# Side-chain recognition between an antibody Fv and a Rickettsieae DnaA N-terminal domain-containing protein

The starting design was an antibody Fv modelled against a largely helical surface of a DnaA N-terminal domain-containing protein from Rickettsieae. Every structure and every effect on binding described here came from computation, not experiment.

Target sequence: MNLSKQLSSSSTWYKVRESLIKSDGQAIDKSWFSKLEVINEDSVNKKIFIKTKTEFEDSYIRENYLKDLESSFKAQGFSFELVKFSNFNKI

Starting design: VH: QVQLQQSGPRLVRPSQTLSLTCAISGDSISSDDAEWSWIRQSPSRGLEWLGRTFLYDTWNNDYAVSVKSRITVNPDTSRNQFTLQLNSVTPEDTALYYCARENIDSSAGPLNAFDYWGQGTLVTVSS VL: QSALTQPASVSGSPGQSITISCTGTSSEVGSLSIVNWYQQHPDKAPKVLLYEVSKRPSGVSSRFSGSKSGNTASLTISGLQAEDQADYHCSSLTRKGYIVFGGGTKLTVL

Predicted starting complex, target first:
Amino acid sequence: MNLSKQLSSSSTWYKVRESLIKSDGQAIDKSWFSKLEVINEDSVNKKIFIKTKTEFEDSYIRENYLKDLESSFKAQGFSFELVKFSNFNKI
Amino acid sequence: QVQLQQSGPRLVRPSQTLSLTCAISGDSISSDDAEWSWIRQSPSRGLEWLGRTFLYDTWNNDYAVSVKSRITVNPDTSRNQFTLQLNSVTPEDTALYYCARENIDSSAGPLNAFDYWGQGTLVTVSS
Amino acid sequence: QSALTQPASVSGSPGQSITISCTGTSSEVGSLSIVNWYQQHPDKAPKVLLYEVSKRPSGVSSRFSGSKSGNTASLTISGLQAEDQADYHCSSLTRKGYIVFGGGTKLTVL
């Protein structure tokens, strides 16, 4: 509901985000999940690739929410990969 | 520069409602990069986060369990301010009350920290 | 009982190093992935001293450093000075993003 302005209501990522809001709340979605970028969706293998904007966000999400992400994607029949952060291109 | 200016009464009788206002300058209450909290401080409990308001599609609130049944935090976008209302106060609600901005922009400033605070309002709950 | 435990007071002499601990006592704060430290002088609002366990905002002396091991975060002040006499508060987040503060530590510089 709260992210309808950002994404189509039919997208898998939208439905995953709705599930995460239900389980973790609006503040966590605003602070952490809303900043995730979908970089690829493999519809044949039902897998979505996501990344963070910073190394700290990558570490924080892996430490605290990886299971939540797994559960929310699984409910949509999908798996995901949180792509390892690389910052070398910014040096 | 972001500044938070508090106002409101300093003496409240038991069973009444404590009400405080926090006016924001140098930032917007609707900012995607901030959330707006009330925090109180007393000798017996130290700093205690009470709750927050923030815009995310619609206005949202989170309240600490200890006060959830009595607290309301309301934004006022037209005046760029937010308020605290705490109902049914007792002397245990006597404290120094702060409003504060929580930064959630991971690329700027101290992430998930209260980087700007109001001047504080000492509220006494007494007959 | 706070989900974060700090010693009530610590003391040191000018030039010494001191350490203030902040220990998670509840599963809600987990492994303390975020730990912020605030310095508070008398009659003033708290000021961010450290964030993300060990990062210093602009203008904070390198004498202040932070670390974490397991469920305990530490603030270390090296080269202790009289103006370091203040209250120090740690904070963290629950899984729902609610803020938790430690009980605070009064630092006395002798």
């Amino acid at each position: 509901m709260n992210l309808s302005k950002q994404l189509s209501s039919s997208s898998t990522w939208y439905k995953v985000r709705e599930s995460l809001i239900k389980s973790d709340g609006q503040a966590i979605d605003k602070s952490w999940f809303s900043k995730l970028e979908v970089i690829n969706e493999d519809s044949v293998n039902k897998k979505i690739f996501i990344k963070t904007k910073t190394e700290f966000e990558d570490s924080y999400i892996r430490e605290n929410y990886l299971k939540d992400l797994e559960s929310s994607f699984k409910a949509q029949g999908f798996s995901f990969e949180l792509v390892k952060f690389s910052n070398f291109n910014k040096i | 520069q972001v500044q938070l200016q508090q106002s409101g009464p300093r003496l409240v009788r038991p069973s009444q409602t404590l009400s405080l206002t926090c006016a924001i300058s140098g930032d917007s209450i609707s900012s995607d990069d901030a959330e707006w909290s009330w925090i109180r401080q007393s000798p017996s409990r130290g700093l205690e986060w009470l709750g927050r308001t923030f815009l995310y599609d619609t206005w949202n609130n989170d309240y600490a369990v200890s006060v959830k049944s009595r607290i309301t935090v309301n934004p006022d976008t037209s005046r760029n301010q937010f308020t605290l209302q705490l109902n049914s106060v007792t002397p245990e609600d006597t404290a120094l009350y702060y409003c504060a901005r929580e930064n959630i922009d991971s690329s700027a400033g101290p992430l998930n920290a209260f980087d700007y605070w109001g001047q504080g309002t000492l509220v006494t709950v007494s007959s | 009982q706070s989900a974060l435990t700090q010693p009530a007071s610590v003391s040191g002499s000018p030039g010494q190093s001191i350490t203030i601990s902040c220990t998670g006592t509840s599963s809600e704060v987990g492994s303390l992935s975020i730990v912020n430290w605030y310095q508070q002088h008398p009659d003033k609002a708290p000021k961010v001293l450290l964030y993300e366990v060990s990062k210093r905002p602009s203008g904070v002396s390198s004498r202040f450093s932070g670390s974490k091991s397991g469920n305990t975060a530490s603030l270390t002040i090296s080269g202790l000075q009289a103006e370091d006499q203040a209250d120090y508060h740690c904070s963290s987040l629950t899984r729902k993003g609610y803020i938790v503060f430690g009980g605070g530590t009064k630092l006395t510089v002798l």

The prefixes H: and L: mark the binder's heavy and light chains, and unprefixed residues belong to the target. Numbering is sequential along each chain.

In CDR-H2, H:Phe54 lay against Gln26, Ala27 and Lys30, while H:Tyr56 hydrogen-bonded to Arg17 and Asp29. CDR-H3 reached Lys30, Trp32, Lys35, Phe56 and Glu57. From the light chain, L:Ile34 rested on the aromatic patch of Trp32, Phe56 and Tyr60, and L:Arg95 formed salt bridges with Asp24 and Asp68. Each variant was built on and compared with the best design so far, called the template.

## CDR-H2 and the light-chain contacts

The variant combining H:Y56G and L:S33L retained about the template's predicted affinity and was not adopted. Glycine gave up the tyrosine's hydrogen bonds and only grazed Gln26. Leucine lost the serine's hydrogen bonds to Glu63 and Asn64 but lay against Tyr60 and Glu63. Its packing may have offset the losses, although the contacts did not clearly explain the tie.

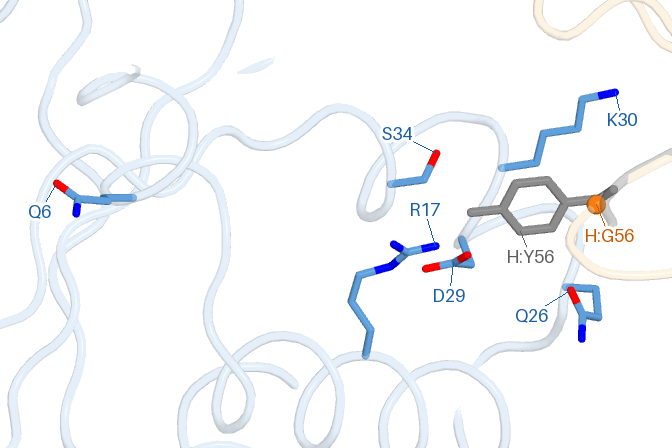
H:Y56G is shown near Arg17, Asp29 and Lys30, with the old side chain gray, the new one orange and target residues blue. Here and below, any dashes link polar atoms that lie close in one sampled model; only those that persist from model to model count as bonds in the text.

The effect of H:Y56K on predicted binding was a large reduction. The binder could no longer be placed reliably on the target. Lysine may have brought an unwelcome positive charge near Arg17 and Lys30, since loss of the ring had been tolerated in the preceding pair.

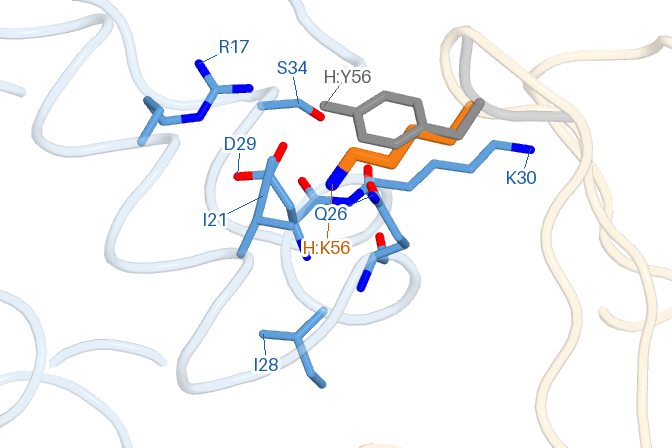
H:Y56K is laid onto the template's pose beside Arg17, Asp29 and Lys30.

The binder bearing H:F54E and H:D57Q was predicted to hold the target far less well than the template. Its placement was uncertain, leaving no new contacts to interpret. Exchanging the ring that covered Gln26, Ala27 and Lys30 for a carboxylate was plausibly costly, but the change beside Asn2 may also have contributed.

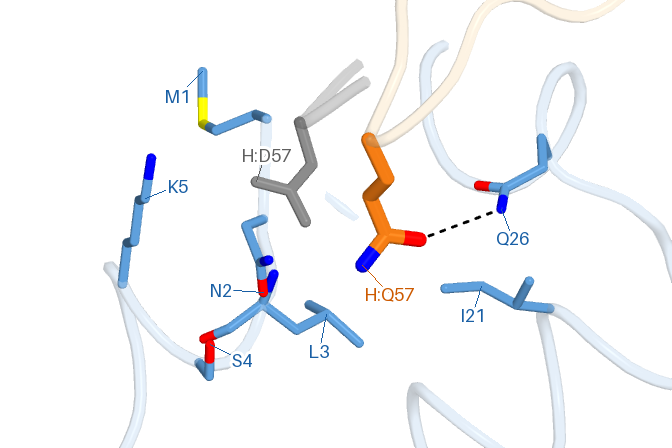
H:D57Q is shown with Met1, Asn2 and Lys5.

The computed consequence of H:I104D with L:R95D was weakened binding. H:Asp104 traded packing against Lys30 for a hydrogen bond to Ser31. L:Asp95 kept the backbone hydrogen bond to Tyr65 but lost the salt bridges to Asp24 and Asp68, an acidic neighbourhood probably ill suited to another negative charge.

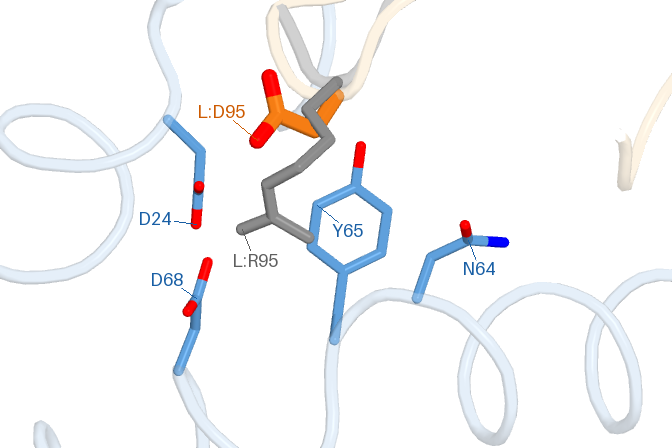
L:R95D is shown with Asp24, Asn64, Tyr65 and Asp68.

Under H:Y56L and L:S33H, modelled binding was severely impaired. No dependable bound arrangement emerged. Leucine could not have reproduced the tyrosine's hydrogen bonds, but neither could the glycine tolerated earlier, so that loss alone was an incomplete explanation.

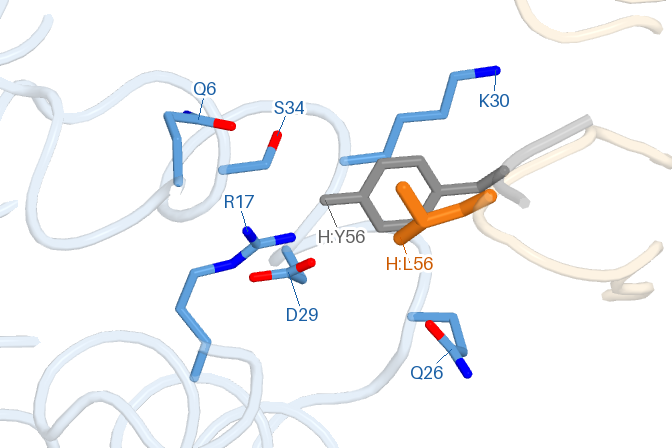
H:Y56L is shown among Arg17, Gln26, Asp29 and Lys30.

With H:S31Q and L:R95W, predicted affinity fell below the template's. Glutamine lost the serine's marginal contact with Lys30, and tryptophan kept only the backbone hydrogen bond to Tyr65. The binder also shifted, separating H:Asp57 from Asn2 and breaking the bond from H:Ile104 to Lys35. A bulky neutral ring appeared a poor match for the acidic site.

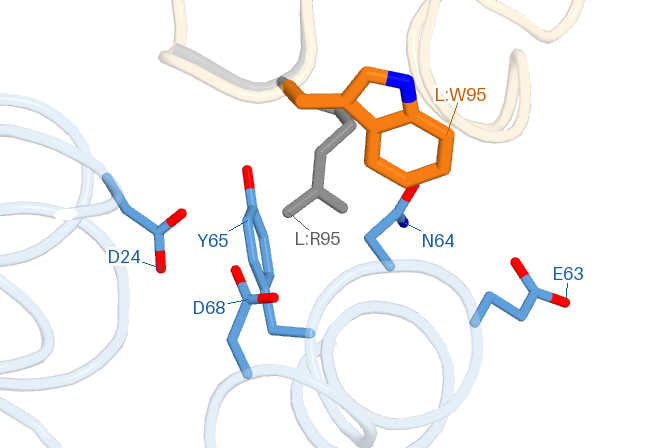
L:R95W is shown with Asp24, Tyr65 and Asp68.

The effect of H:N112H with L:S33H was a predicted improvement in binding, and this variant became the template. L:His33 replaced the serine's hydrogen bonds with broader packing across Ser59, Tyr60 and Glu63, while H:His112, like the asparagine, only brushed Ser31 and Trp32. Elsewhere H:Glu35 gained a salt bridge to Lys30, as H:Tyr56 released Arg17 and H:Leu111 left Trp32. The wider packing may have helped, but neither mutation was tested alone.

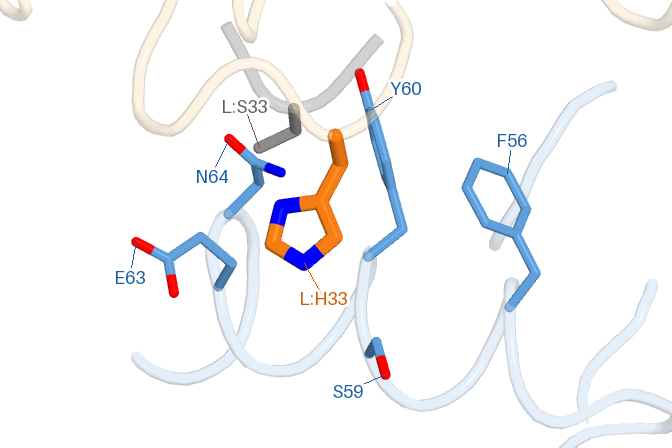
L:S33H is shown with Ser59, Tyr60, Glu63 and Asn64.

## The target's N-terminus, Lys30 and the aromatic patch

The binder bearing H:D57E and L:K96V was expected to bind less well than the new template. There, H:Asp57 had touched Met1, hydrogen-bonded to the Asn2 backbone and paired with Lys5. Glutamate held none of these contacts, whereas position L:96 remained barely in reach of Ile28. This suggested that side-chain length mattered at H:57 even when the charge was conserved.

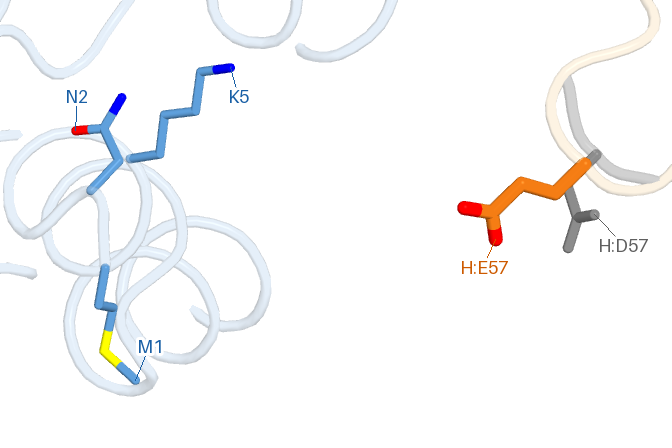
H:D57E is shown beside Met1, Asn2 and Lys5.

The predicted consequence of H:D32E with H:F54Y was preserved binding, and the template stood. Position H:32 bonded to Lys30 through its backbone, which either acid could do. H:Tyr54 still covered Ala27 and Lys30, exchanging contact with Gln26 for a hydrogen bond to the Ala27 backbone. Either aromatic ring seemed to serve.

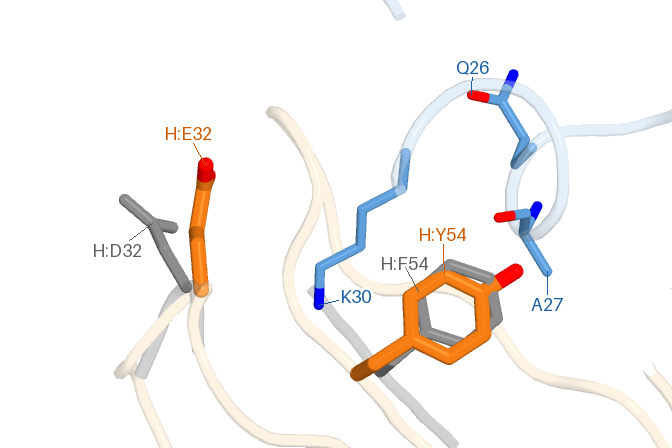
H:F54Y and H:D32E are shown with Gln26, Ala27 and Lys30.

Under L:I34L, computed binding was essentially unchanged, so the template was kept. Leucine covered Trp32, Phe56 and Tyr60 as isoleucine had, consistent with their similar size and hydrophobicity. H:Tyr56 regained Arg17 and H:Leu111 regained Trp32, but the salt bridges from H:Glu35 to Lys30 and from H:Asp57 to Lys5 were lost.

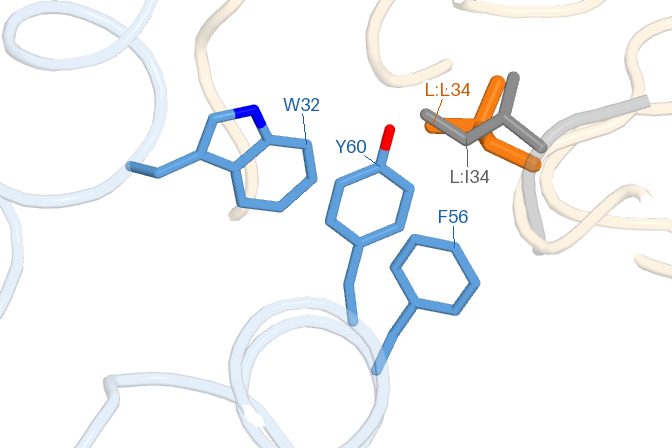
L:I34L is shown against Trp32, Phe56 and Tyr60.

With H:D32W and H:Y56E, predicted affinity diminished. Tryptophan lost the backbone hydrogen bond to Lys30. H:Glu56 formed a salt bridge with Arg17, but it sat close to the like charge of Asp29 and lacked the tyrosine's packing against Met1 and Gln26. The salt bridges of H:Glu35 and H:Asp57 also disappeared, and these costs together probably outweighed the new ion pair.

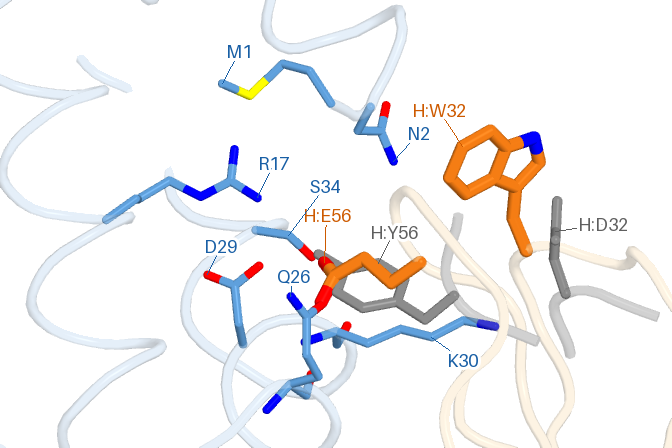
H:Y56E and H:D32W are shown with Arg17, Asp29 and Lys30.

The modelled effect of H:L55Q on binding was neutral, and the mutation was not carried forward. Both residues hydrogen-bonded to Lys30 through their main chain, which presumably made the choice of side chain unimportant.

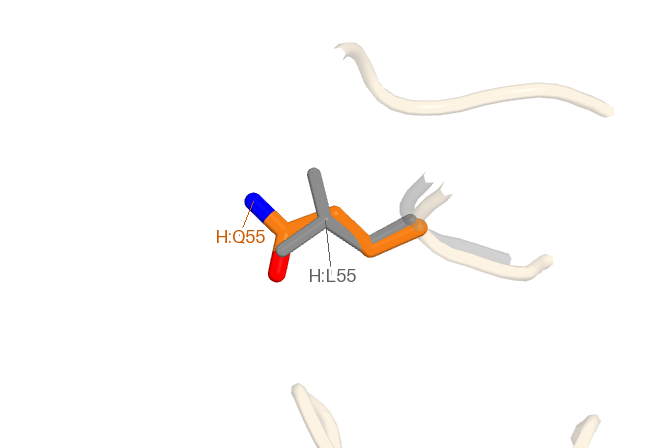
H:L55Q is shown with no target residue near enough to be drawn.

The binder bearing H:E35F was predicted to hold the target better than the template, and replaced it. Glutamate had formed a salt bridge with Lys30, whereas phenylalanine lay against both Lys30 and Ala27. H:Tyr56 recovered its bond to Arg17, H:Ser106 settled against Glu57, and H:Leu111 returned to Trp32. Lysine carries a long hydrocarbon stem beneath its charge, and covering such nonpolar surface may have been worth more than an ion pair competing with water.

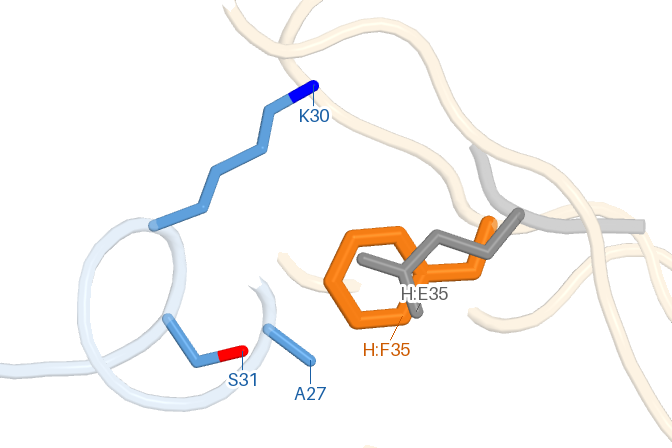
H:E35F is shown with Ala27, Lys30 and Ser31.

The computed consequence of H:F35L with H:N60H was preserved binding, leaving the template in place. Leucine only skimmed Lys30 and Ser31, and histidine met Gln26 as asparagine had. New backbone hydrogen bonds from H:Ser31 and H:Ala34 to Lys30 may have compensated for the missing ring.

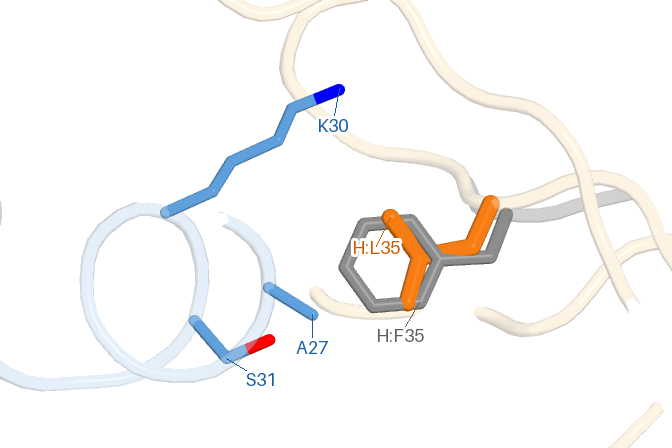
H:F35L is shown beside Ala27, Lys30 and Ser31.

## The light-chain loops and the heavy-chain flank

Under L:R95K and L:G97D, predicted binding was about the same, and neither mutation was kept. Lysine lost the arginine's salt bridges and hydrogen bonds, making only glancing contact with Ile28 and Tyr65. L:Asp97, however, pressed against Ile28, which glycine had scarcely reached, and hydrogen-bonded to Trp32. Positive charge alone thus did not reproduce the arginine's contacts, though the neighbouring gain may have balanced their loss.

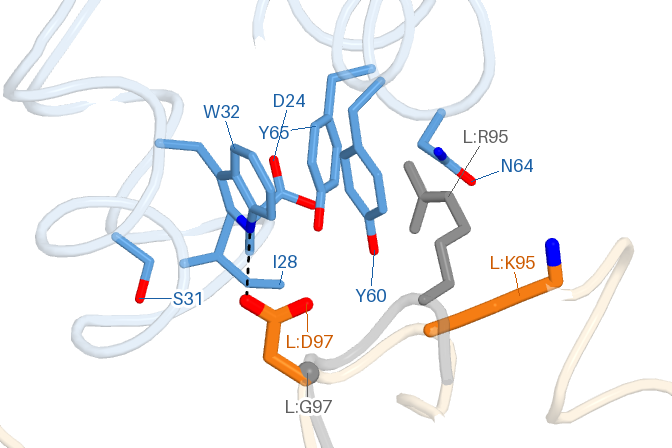
L:R95K and L:G97D are shown with Asp24, Ile28, Trp32 and Tyr65.

With H:N60Y and L:I34L, predicted affinity improved, and both mutations entered the template. H:Tyr60 kept the asparagine's contact with Gln26 and added a hydrogen bond to the Met1 backbone, while H:Asp57 gained packing against Lys5. L:Leu34 covered Phe56 and Tyr60 but no longer Trp32. Because L:I34L alone had been neutral in an earlier template, the tyrosine's longer reach was the likelier cause, though it was not isolated.

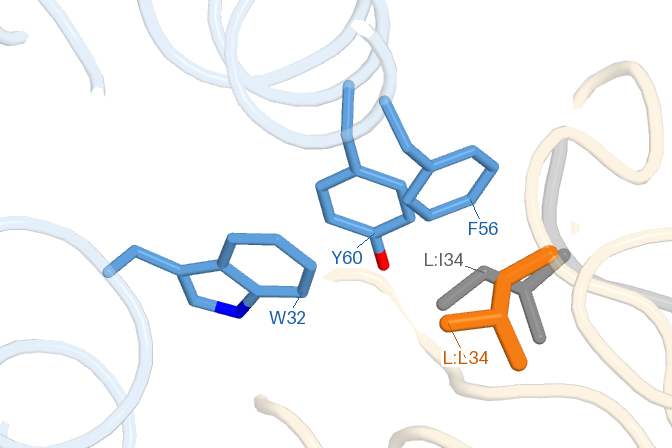
L:I34L is shown with Trp32, Phe56 and Tyr60 of the target.

The effect of H:D32E with L:H33N on modelled binding was neutral, and the template was unchanged. Glutamate turned a faint contact with Lys30 into a salt bridge. Asparagine kept the histidine's packing against Tyr60 and Glu63 and added a hydrogen bond to Glu63. These polar gains may only have repaid the cost of removing water from the groups involved.

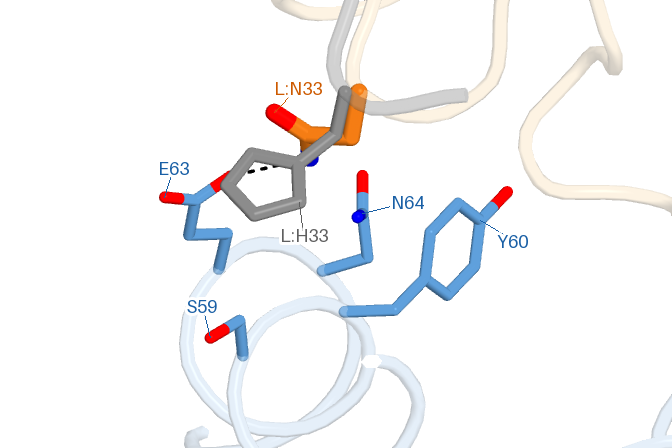
L:H33N is shown with Ser59, Tyr60, Glu63 and Asn64.

The binder bearing H:F35R and H:Y56G was predicted to bind far less well than the template. Arginine hydrogen-bonded to Ser31 and the Ala27 backbone but no longer covered Lys30. Glycine gave up the tyrosine's bonds to Arg17 and Asp29 and nearly all its packing, and H:Asp57 lost its hold on Met1 and Asn2. Since H:Y56G had been tolerated in another pairing, the damage may have come from the arginine or from removing both rings around Lys30 at once.

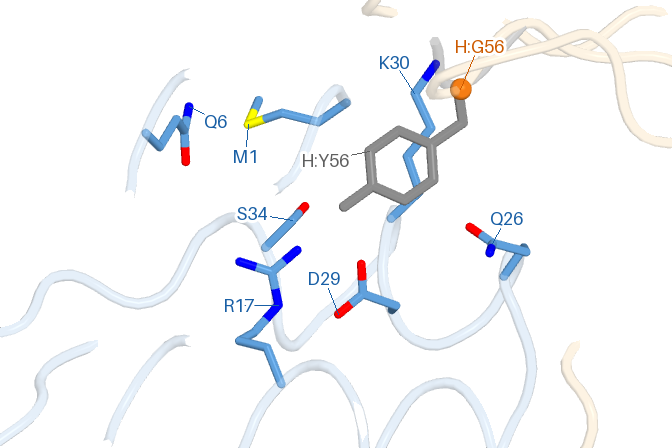
H:Y56G is shown with Met1, Arg17, Gln26, Asp29 and Lys30.

## The interface as a whole

The best design overall was the template carrying H:E35F, H:N60Y, H:N112H, L:S33H and L:I34L. Its predicted binding was far better than that of the starting design, and its interface was modelled with confidence.

Final design: VH: QVQLQQSGPRLVRPSQTLSLTCAISGDSISSDDAFWSWIRQSPSRGLEWLGRTFLYDTWYNDYAVSVKSRITVNPDTSRNQFTLQLNSVTPEDTALYYCARENIDSSAGPLHAFDYWGQGTLVTVSS VL: QSALTQPASVSGSPGQSITISCTGTSSEVGSLHLVNWYQQHPDKAPKVLLYEVSKRPSGVSSRFSGSKSGNTASLTISGLQAEDQADYHCSSLTRKGYIVFGGGTKLTVL

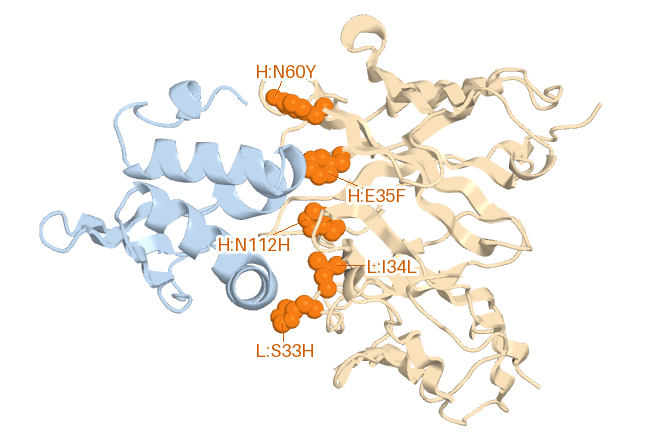
The whole final complex is shown with the target pale blue, the binder pale orange and the side chains that differ from the start as orange spheres.

On the heavy chain, the predictions favored aromatic side chains around Gln26, Ala27 and Lys30. Phenylalanine was preferred to glutamate at H:35, with leucine tolerated in one pairing, and either phenylalanine or tyrosine suited H:54. Tyrosine at H:56 combined packing with hydrogen bonds to Arg17 and Asp29. The target's N-terminus was best met by the short aspartate at H:57 and tyrosine at H:60. In CDR-H3, the favored design kept hydrophobic H:Ile104 on Lys30 and placed H:Leu111 and H:His112 against Trp32.

On the light chain, the predictions favored isoleucine or leucine at L:34 against the aromatic patch, and histidine or asparagine at L:33 against Tyr60 and Glu63. Arginine at L:95 suited Asp24 and Asp68, and its replacement was tolerated only as lysine accompanied by L:Asp97.

The clearest choice to avoid was lysine at H:56. Paired mutations, with less certain attribution, also argued against leucine or glutamate there, glutamate at H:54 or H:57, aspartate at H:104, aspartate or tryptophan at L:95, and arginine at H:35 together with glycine at H:56. An added salt bridge or hydrogen bond did not reliably improve predicted binding, and the models generally favored close packing around Lys30 with the surrounding polar contacts left intact.